# Mutating a nanobody against a bacterial CARD domain-containing protein

The target was a bacterial CARD domain-containing protein, possibly just one domain of it. The site was a mostly helical surface, with a leucine-rich centre bordered by polar and charged side chains.

Target sequence: MASIRRLKKDINYLTDEIVQHGLLINLLYQDVEDKVKDILETALEDRKELMQRVCAKKQTKGVYKQIRKDLIEKVDSSFEKLAELTK

The binder was a nanobody, which started as: QVQLVESGGGSVQAGGSLRLSCAASGNNFNAYVMGWFRQGPGKEREGVASISLSGGSTYYTDSVKGRFTISQDNAKNTIYLQMNSLKPEDTAMYFCAGLRGWIYDGRVSMRIVYWGRGTQVTVSS

Predicted structure:
């Protein structure tokens, strides 16, 4: 079972990757700035929600596995949305 | 005042190579991302490549993938664009730009704050 510390690290690392990718795209595609902003702000809100769940006082068995699954789904969705802006 | 100065433009035969440089001069240069744009005859300005100054991550538009390489020299506040296998369609004025962005309380602000004056690249058949 992955440690809680590693899960927090992964949440922050993957969110930072989304933000960096969005900044790279926004520089080159100025007409999608508002859409990039929305995607990045959603990713930041997703990070906040996931961190709150990690730090919740009462936890059930398997909750950290579910949080990691949700993290991957949210990150994949954010990258897919960013990729669609460059078509 | 920060100024971006491009150099390395010129004329070259199709299939040839050129290397562009963009140096930041002045005090208080502060950009997260830098990149290259180009504007060809009768065309709108388009993005070419960008690079993250902190982590070195790069992005390329499809038209230049595999032929162009963006890179940086952090010690000199300089980015480069190595252009290989040049085509007449690459003929354009090439511009350097810098993006300042920040995250504040869940909000994202992104603004291009630095532009260069451009350097001409001409590729003949």
């Amino acid at each position: 079972m992955a440690s809680i510390r590693r899960l927090k690290k992964d949440i922050n690392y993957l969110t930072d990757e989304i933000v960096q990718h969005g900044l790279l795209i926004n520089l080159l595609y100025q007409d999608v700035e508002d859409k990039v902003k929305d995607i990045l702000e959603t990713a930041l809100e997703d990070r906040k929600e996931l961190m709150q769940r990690v730090c919740a006082k009462k936890q059930t068995k398997g909750v950290y596995k579910q949080i990691r699954k949700d993290l991957i789904e949210k990150v994949d969705s954010s990258f897919e949305k960013l990729a669609e802006l460059t078509k | 005042q920060v100024q971006l100065v491009e150099s390395g433009g010129g004329s070259v035969q199709a299939g040839g190579s050129l290397r562009l440089s963009c140096a930041a001069s002045g005090n208080n240069f502060n950009a997260y991302v830098m990149g290259w744009f180009r504007q060809g005859p009768g065309k709108e300005r388009e993005g070419v490549a960008s690079i993250s100054l902190s982590g070195g991550s790069t992005y390329y538009t499809d038209s230049v993938k595999g032929r162009f390489t963006i890179s940086q020299d952090n010690a000199k506040n300089t980015i480069y664009l190595q252009m290989n296998s040049l085509k007449p369609e690459d003929t354009a004025m090439y511009f350097c730009a810098g993006l300042r962005g920040w995250i504040y309380d869940g909000r994202v602000s992104m603004r291009i704050v630095y532009w260069g004056r451009g350097t001409q690249v001409t590729v003949s058949s």

Numbering runs sequentially along each chain, without an antibody scheme. The nanobody's binding loops (CDR1, CDR2 and CDR3) and part of its framework gathered around target L23, L24, L27 and L28.

All structures were computed, and each outcome came from comparing predicted interfaces, with nothing measured. Every round mutated the best design so far.

## Round 1: S50F and R107Y

Pairing S50F in CDR2 with R107Y in CDR3 made predicted binding much weaker. Binder S50 had hydrogen-bonded to the backbone of target L24 and nestled against L24 and L28, while binder R107 only grazed target E41. The variant could not be placed reliably. Phenylalanine may have crowded a tight spot, but the two mutations were not tested separately.

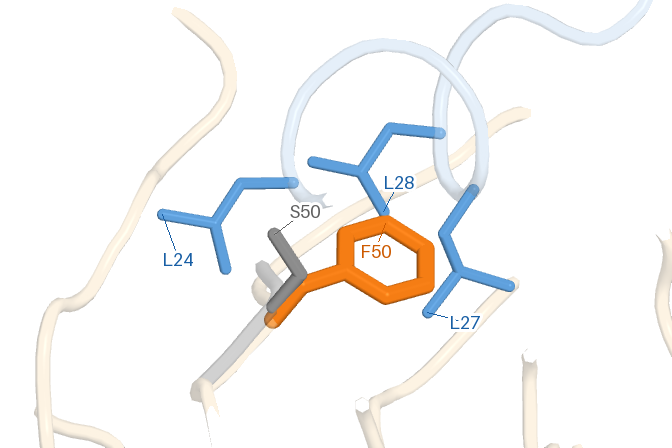
S50F overlaid on the earlier pose, with the old side chain gray, the new one orange, and target L24, L27 and L28 blue. Dashes in these pictures mark polar contacts in a single prediction; the text goes by what most predictions agree on, which may be fewer bonds.

## Round 2: Y59R and L99K

Y59R in CDR2 and L99K in CDR3 were together expected to reduce affinity sharply. Binder Y59 had lain across target H21, L24, I25, L28, Y29 and T86, hydrogen-bonding to the last, and binder L99 had met target L27. No dependable arrangement emerged, plausibly because positive charges suited this largely greasy surface poorly.

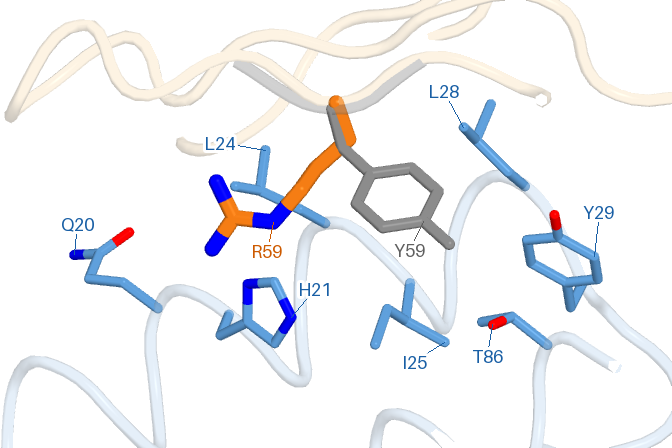
Y59R overlaid on the earlier pose, among target residues including H21, L24, L28 and Y29.

## Round 3: I103M

I103M in CDR3 was predicted to diminish binding greatly. The isoleucine had rested against target V19 and L44. Methionine is also hydrophobic, but unbranched and more flexible, so shape may have mattered. The modelled complex was too uncertain to confirm this.

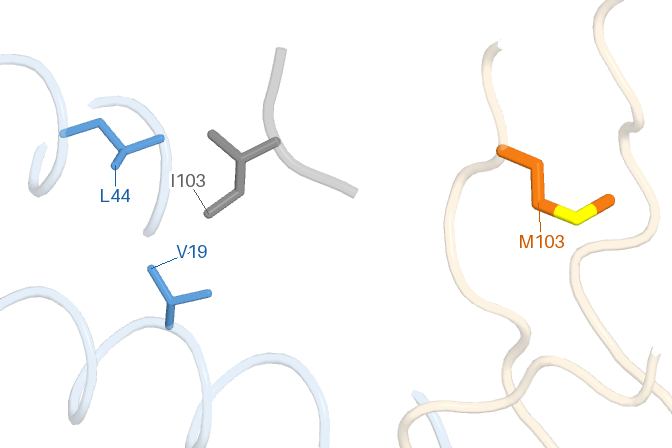
I103M overlaid on the earlier pose, beside target V19 and L44.

## Round 4: Y59T

With Y59T alone in CDR2, predicted binding was weaker. Threonine keeps a hydroxyl but probably could not span the patch around target L24, L28 and Y29 as the aromatic ring had. Its own contacts remained unresolved.

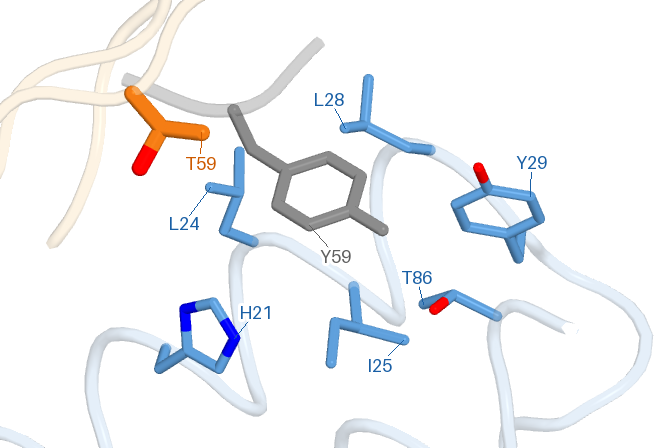
Y59T with target H21, L24, I25, L28, Y29 and T86.

## Round 5: T58L and M110T

Combining T58L in CDR2 with M110T in CDR3 was expected to reduce affinity. Binder T58 had only brushed target L24, whereas binder M110 had reached target L23, N26 and K37. Shortening the methionine seemed the likelier cause, although a double mutant with no trustworthy structure could not settle it.

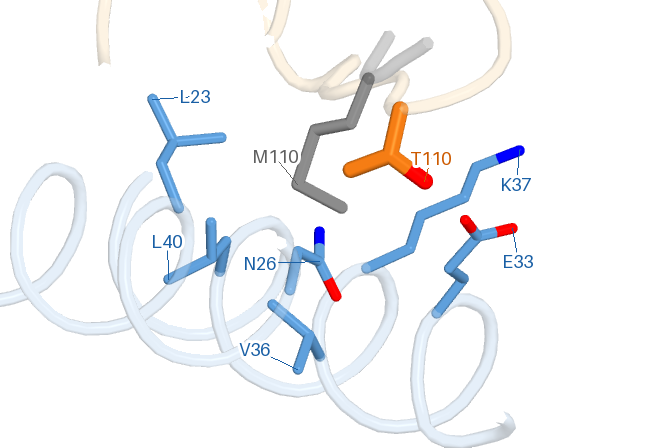
M110T with target L23, N26, E33, V36, K37 and L40.

## Round 6: I112V

Predicted binding became much weaker with I112V in CDR3. The isoleucine had touched target L27 and Q30, and the variant found no convincing fit. Valine is just one carbon smaller, so the old contacts hardly explained so large an effect. The starting nanobody remained the best design so far.

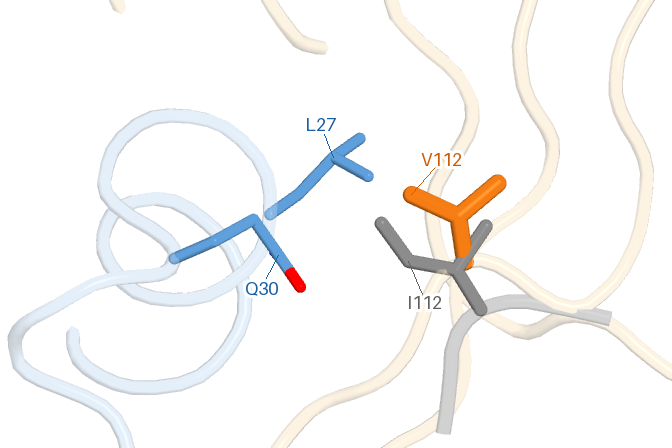
I112V overlaid on the earlier pose, beside target L27 and Q30.

## Round 7: G55R

G55R in CDR2 was predicted to boost binding. Glycine had made no lasting contact, but arginine formed salt bridges with target D16 and E17 and leaned against Q20. Its long, positive side chain apparently extended the interface to an acidic patch beside the leucines. The mutation was carried forward.

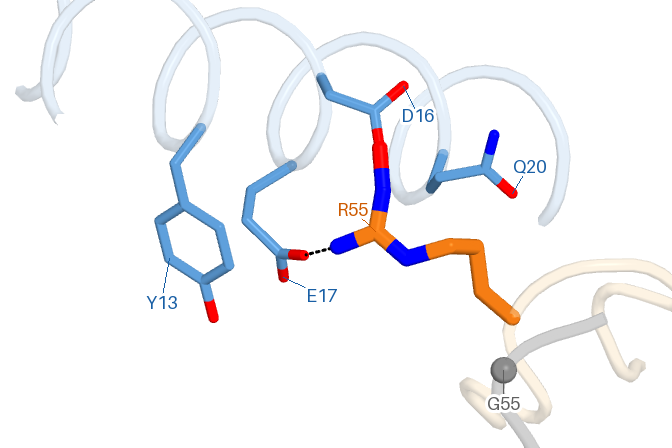
G55R with target Y13, D16, E17 and Q20.

## Round 8: V33S and Y59E

Adding V33S in CDR1 and Y59E in CDR2 left predicted binding far weaker. Binder V33 had pressed against target L23, L24 and L27, which serine merely skimmed. Glutamate at binder position 59 still met target L24 and L28, but lost H21, I25 and Y29, including a hydrogen bond to Y29.

Both mutations thinned the cover over the hydrophobic centre, a likely cost that a new contact between binder S50 and target L27 did not offset.

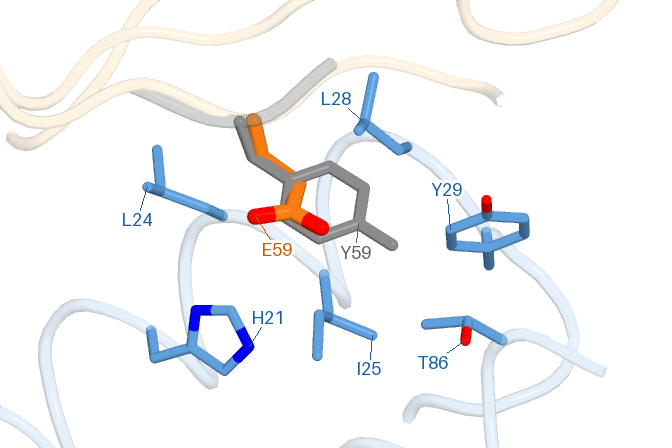
Y59E with target H21, L24, I25, L28, Y29 and T86.

## Round 9: M110I

The CDR3 mutation M110I was predicted to diminish binding. Isoleucine kept methionine's contacts with target L23 and N26 but lost V36 and K37. Elsewhere, binder G47 gained a backbone hydrogen bond to target L28. As with threonine earlier, the shorter, branched side chain seemed to lack the necessary reach.

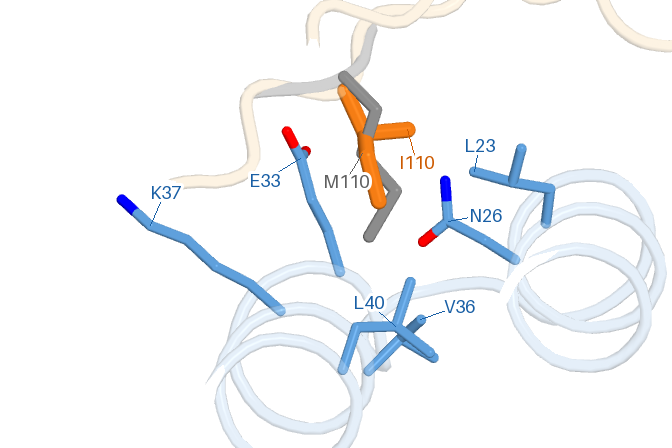
M110I with target L23, N26, E33, V36, K37 and L40.

## Round 10: S109D

S109D in CDR3 left predicted binding essentially unchanged. Neither serine nor aspartate consistently touched the target, and the best design so far still carried only G55R.

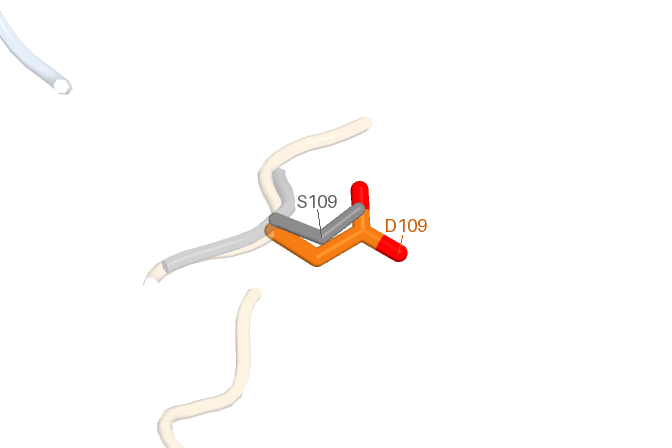
S109D, with no target residue close enough to draw.

## Round 11: G101Y and S109D

G101Y and S109D together, both in CDR3, were expected to enhance affinity greatly. Where glycine had offered no stable contact, tyrosine settled against target V19 and L23. Binder D109 now formed a salt bridge with target K37, though it also sat near the like-charged E33. Binder I103 picked up contact with target L44, while framework residue F37 lost target L28.

Because S109D alone had changed little, the tyrosine probably drove the gain by covering more hydrophobic surface, although cooperation remained possible. Both mutations were kept.

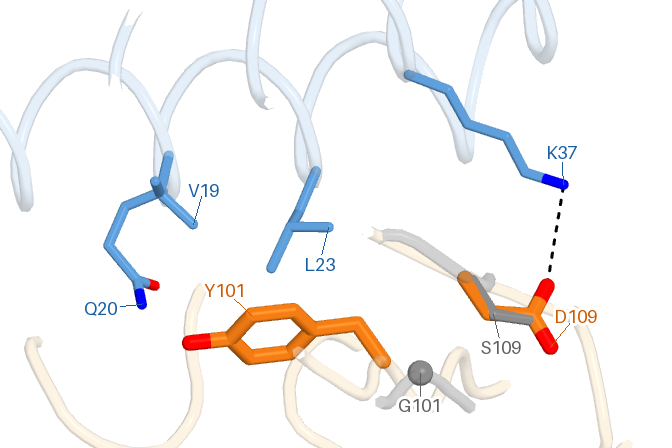
G101Y and S109D with target V19, Q20, L23 and K37.

## Round 12: Y32H

Predicted binding was stronger with Y32H in CDR1. Although binder Y32 had touched target L23 at the start, it had no persistent contact by this stage, and histidine made none either. The contacts therefore did not explain the gain. Y32H joined the best design so far.

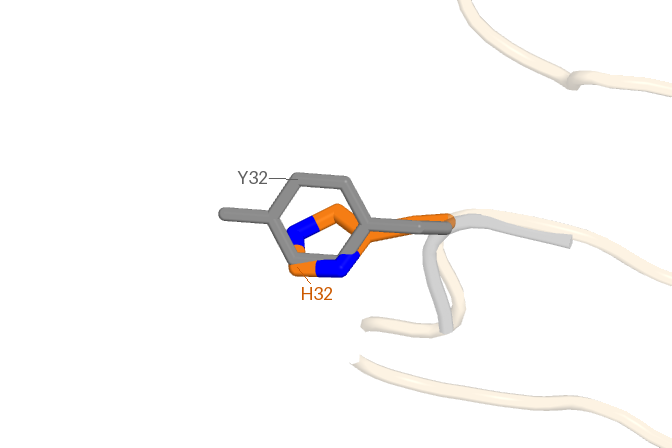
Y32H, with no target residue near enough to show.

## Round 13: G106S

Expected affinity stayed about level with G106S in CDR3. Glycine had lightly touched target E41 and L44, whereas serine sat against L44 and E45 and hydrogen-bonded to E45. Binder D105 also gained a salt bridge with target K48.

However, binder R55 lost its packing against target Y13 and D16, and binder Y101 lost target V19. The gains and losses may have cancelled, and the mutation was dropped.

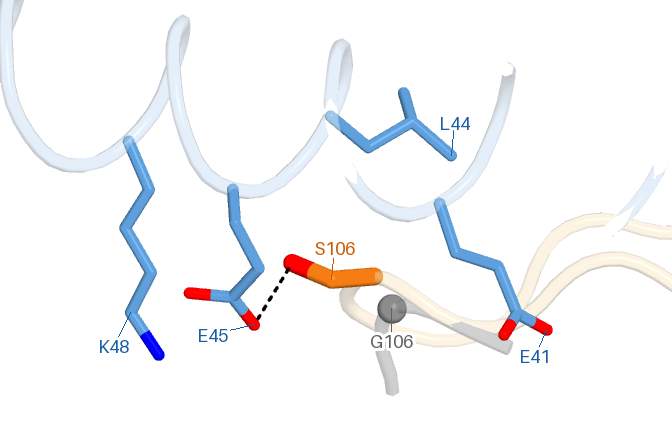
G106S with target E41, L44, E45 and K48.

## Round 14: R107I

R107I in CDR3 made little difference to predicted binding. Both arginine and isoleucine only brushed target E41, suggesting that the positive charge contributed little here. Arginine stayed.

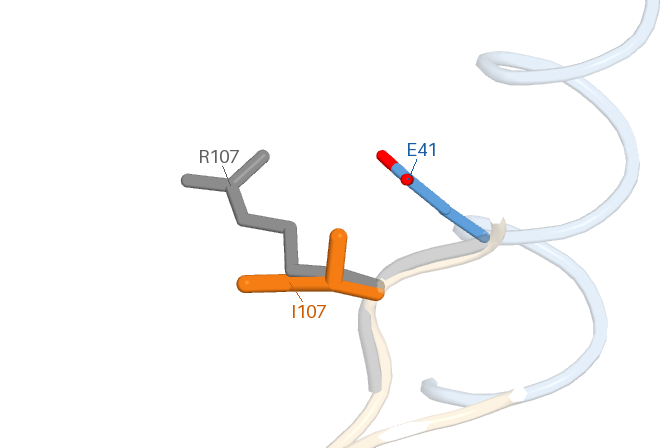
R107I beside target E41.

## Round 15: I51L and D109Y

With I51L in CDR2 and D109Y in CDR3, predicted binding was about the same. Either side chain at binder position 51 made only glancing contact with target L24. Tyrosine at 109 gave up both the salt bridge to target K37 and the likely repulsion from E33, perhaps an even trade. Neither mutation was kept.

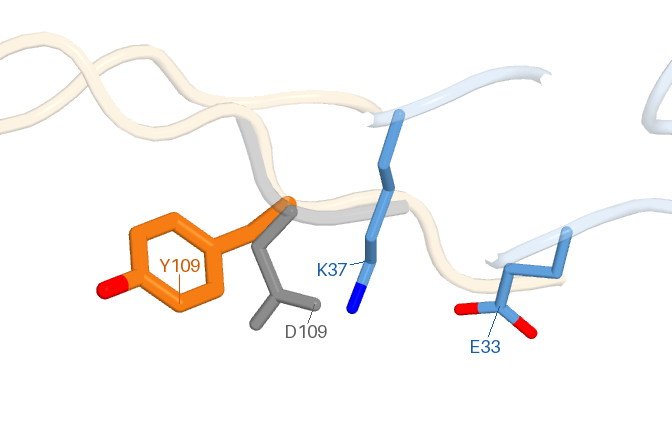
D109Y with target E33 and K37.

## Round 16: S50R

On its own, S50R in CDR2 was expected to reduce affinity severely. Serine had fitted against target L24 and L28 while hydrogen-bonding to the L24 backbone, and the arginine variant had no well-defined position on the target. Together with the earlier phenylalanine result, this suggested too little room for a large side chain.

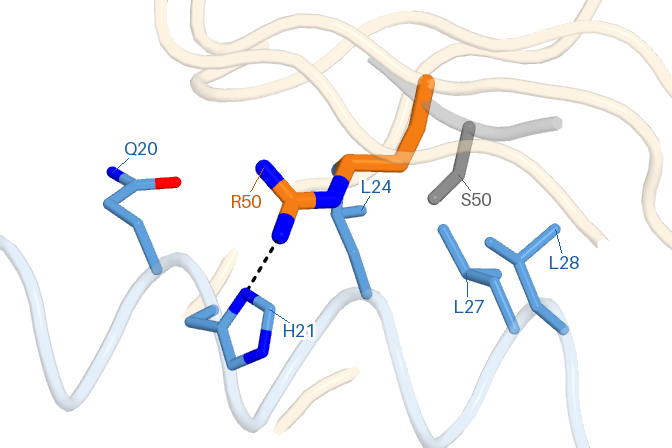
S50R overlaid on the earlier pose, with target Q20, H21, L24, L27 and L28.

## The final design

The best design overall came from round 12 and carried Y32H, G55R, G101Y and S109D. Its predicted binding was much stronger than the starting nanobody's, and its interface was modelled with confidence.

Final sequence: QVQLVESGGGSVQAGGSLRLSCAASGNNFNAHVMGWFRQGPGKEREGVASISLSRGSTYYTDSVKGRFTISQDNAKNTIYLQMNSLKPEDTAMYFCAGLRYWIYDGRVDMRIVYWGRGTQVTVSS

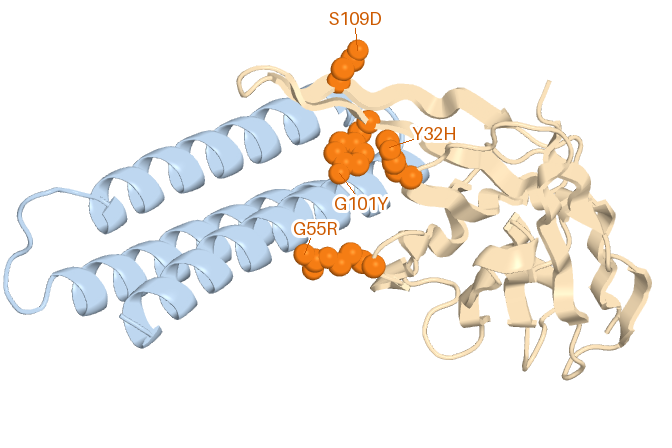
The final complex, with the target pale blue, the binder pale orange, and side chains that differ from the start as orange spheres.

## What this target wants from a binder

The predictions favored close hydrophobic cover over target L23, L24, L27 and L28, supplied by binder V33, F37, Y59, L99 and I112. They preferred a broad aromatic ring at binder position 59, a small hydrogen-bonding serine at 50, and methionine's reach at 110. Binder I103 and V108 extended the interface to target L44, L40 and E41.

Around that core, the predictions rewarded a long, positive side chain at binder position 55, facing target D16 and E17, and most likely an aromatic one at 101, over target V19 and L23. Histidine was favored at binder position 32 for unclear reasons, while 51, 106, 107 and 109 appeared more tolerant.

The changes to avoid, by these predictions, were bulk at binder position 50, small or charged replacements at 59, and shorter side chains at 110. Even conservative swaps of the isoleucines at 103 and 112 were strongly disfavored, suggesting that this surface needed the right shape as well as hydrophobic character.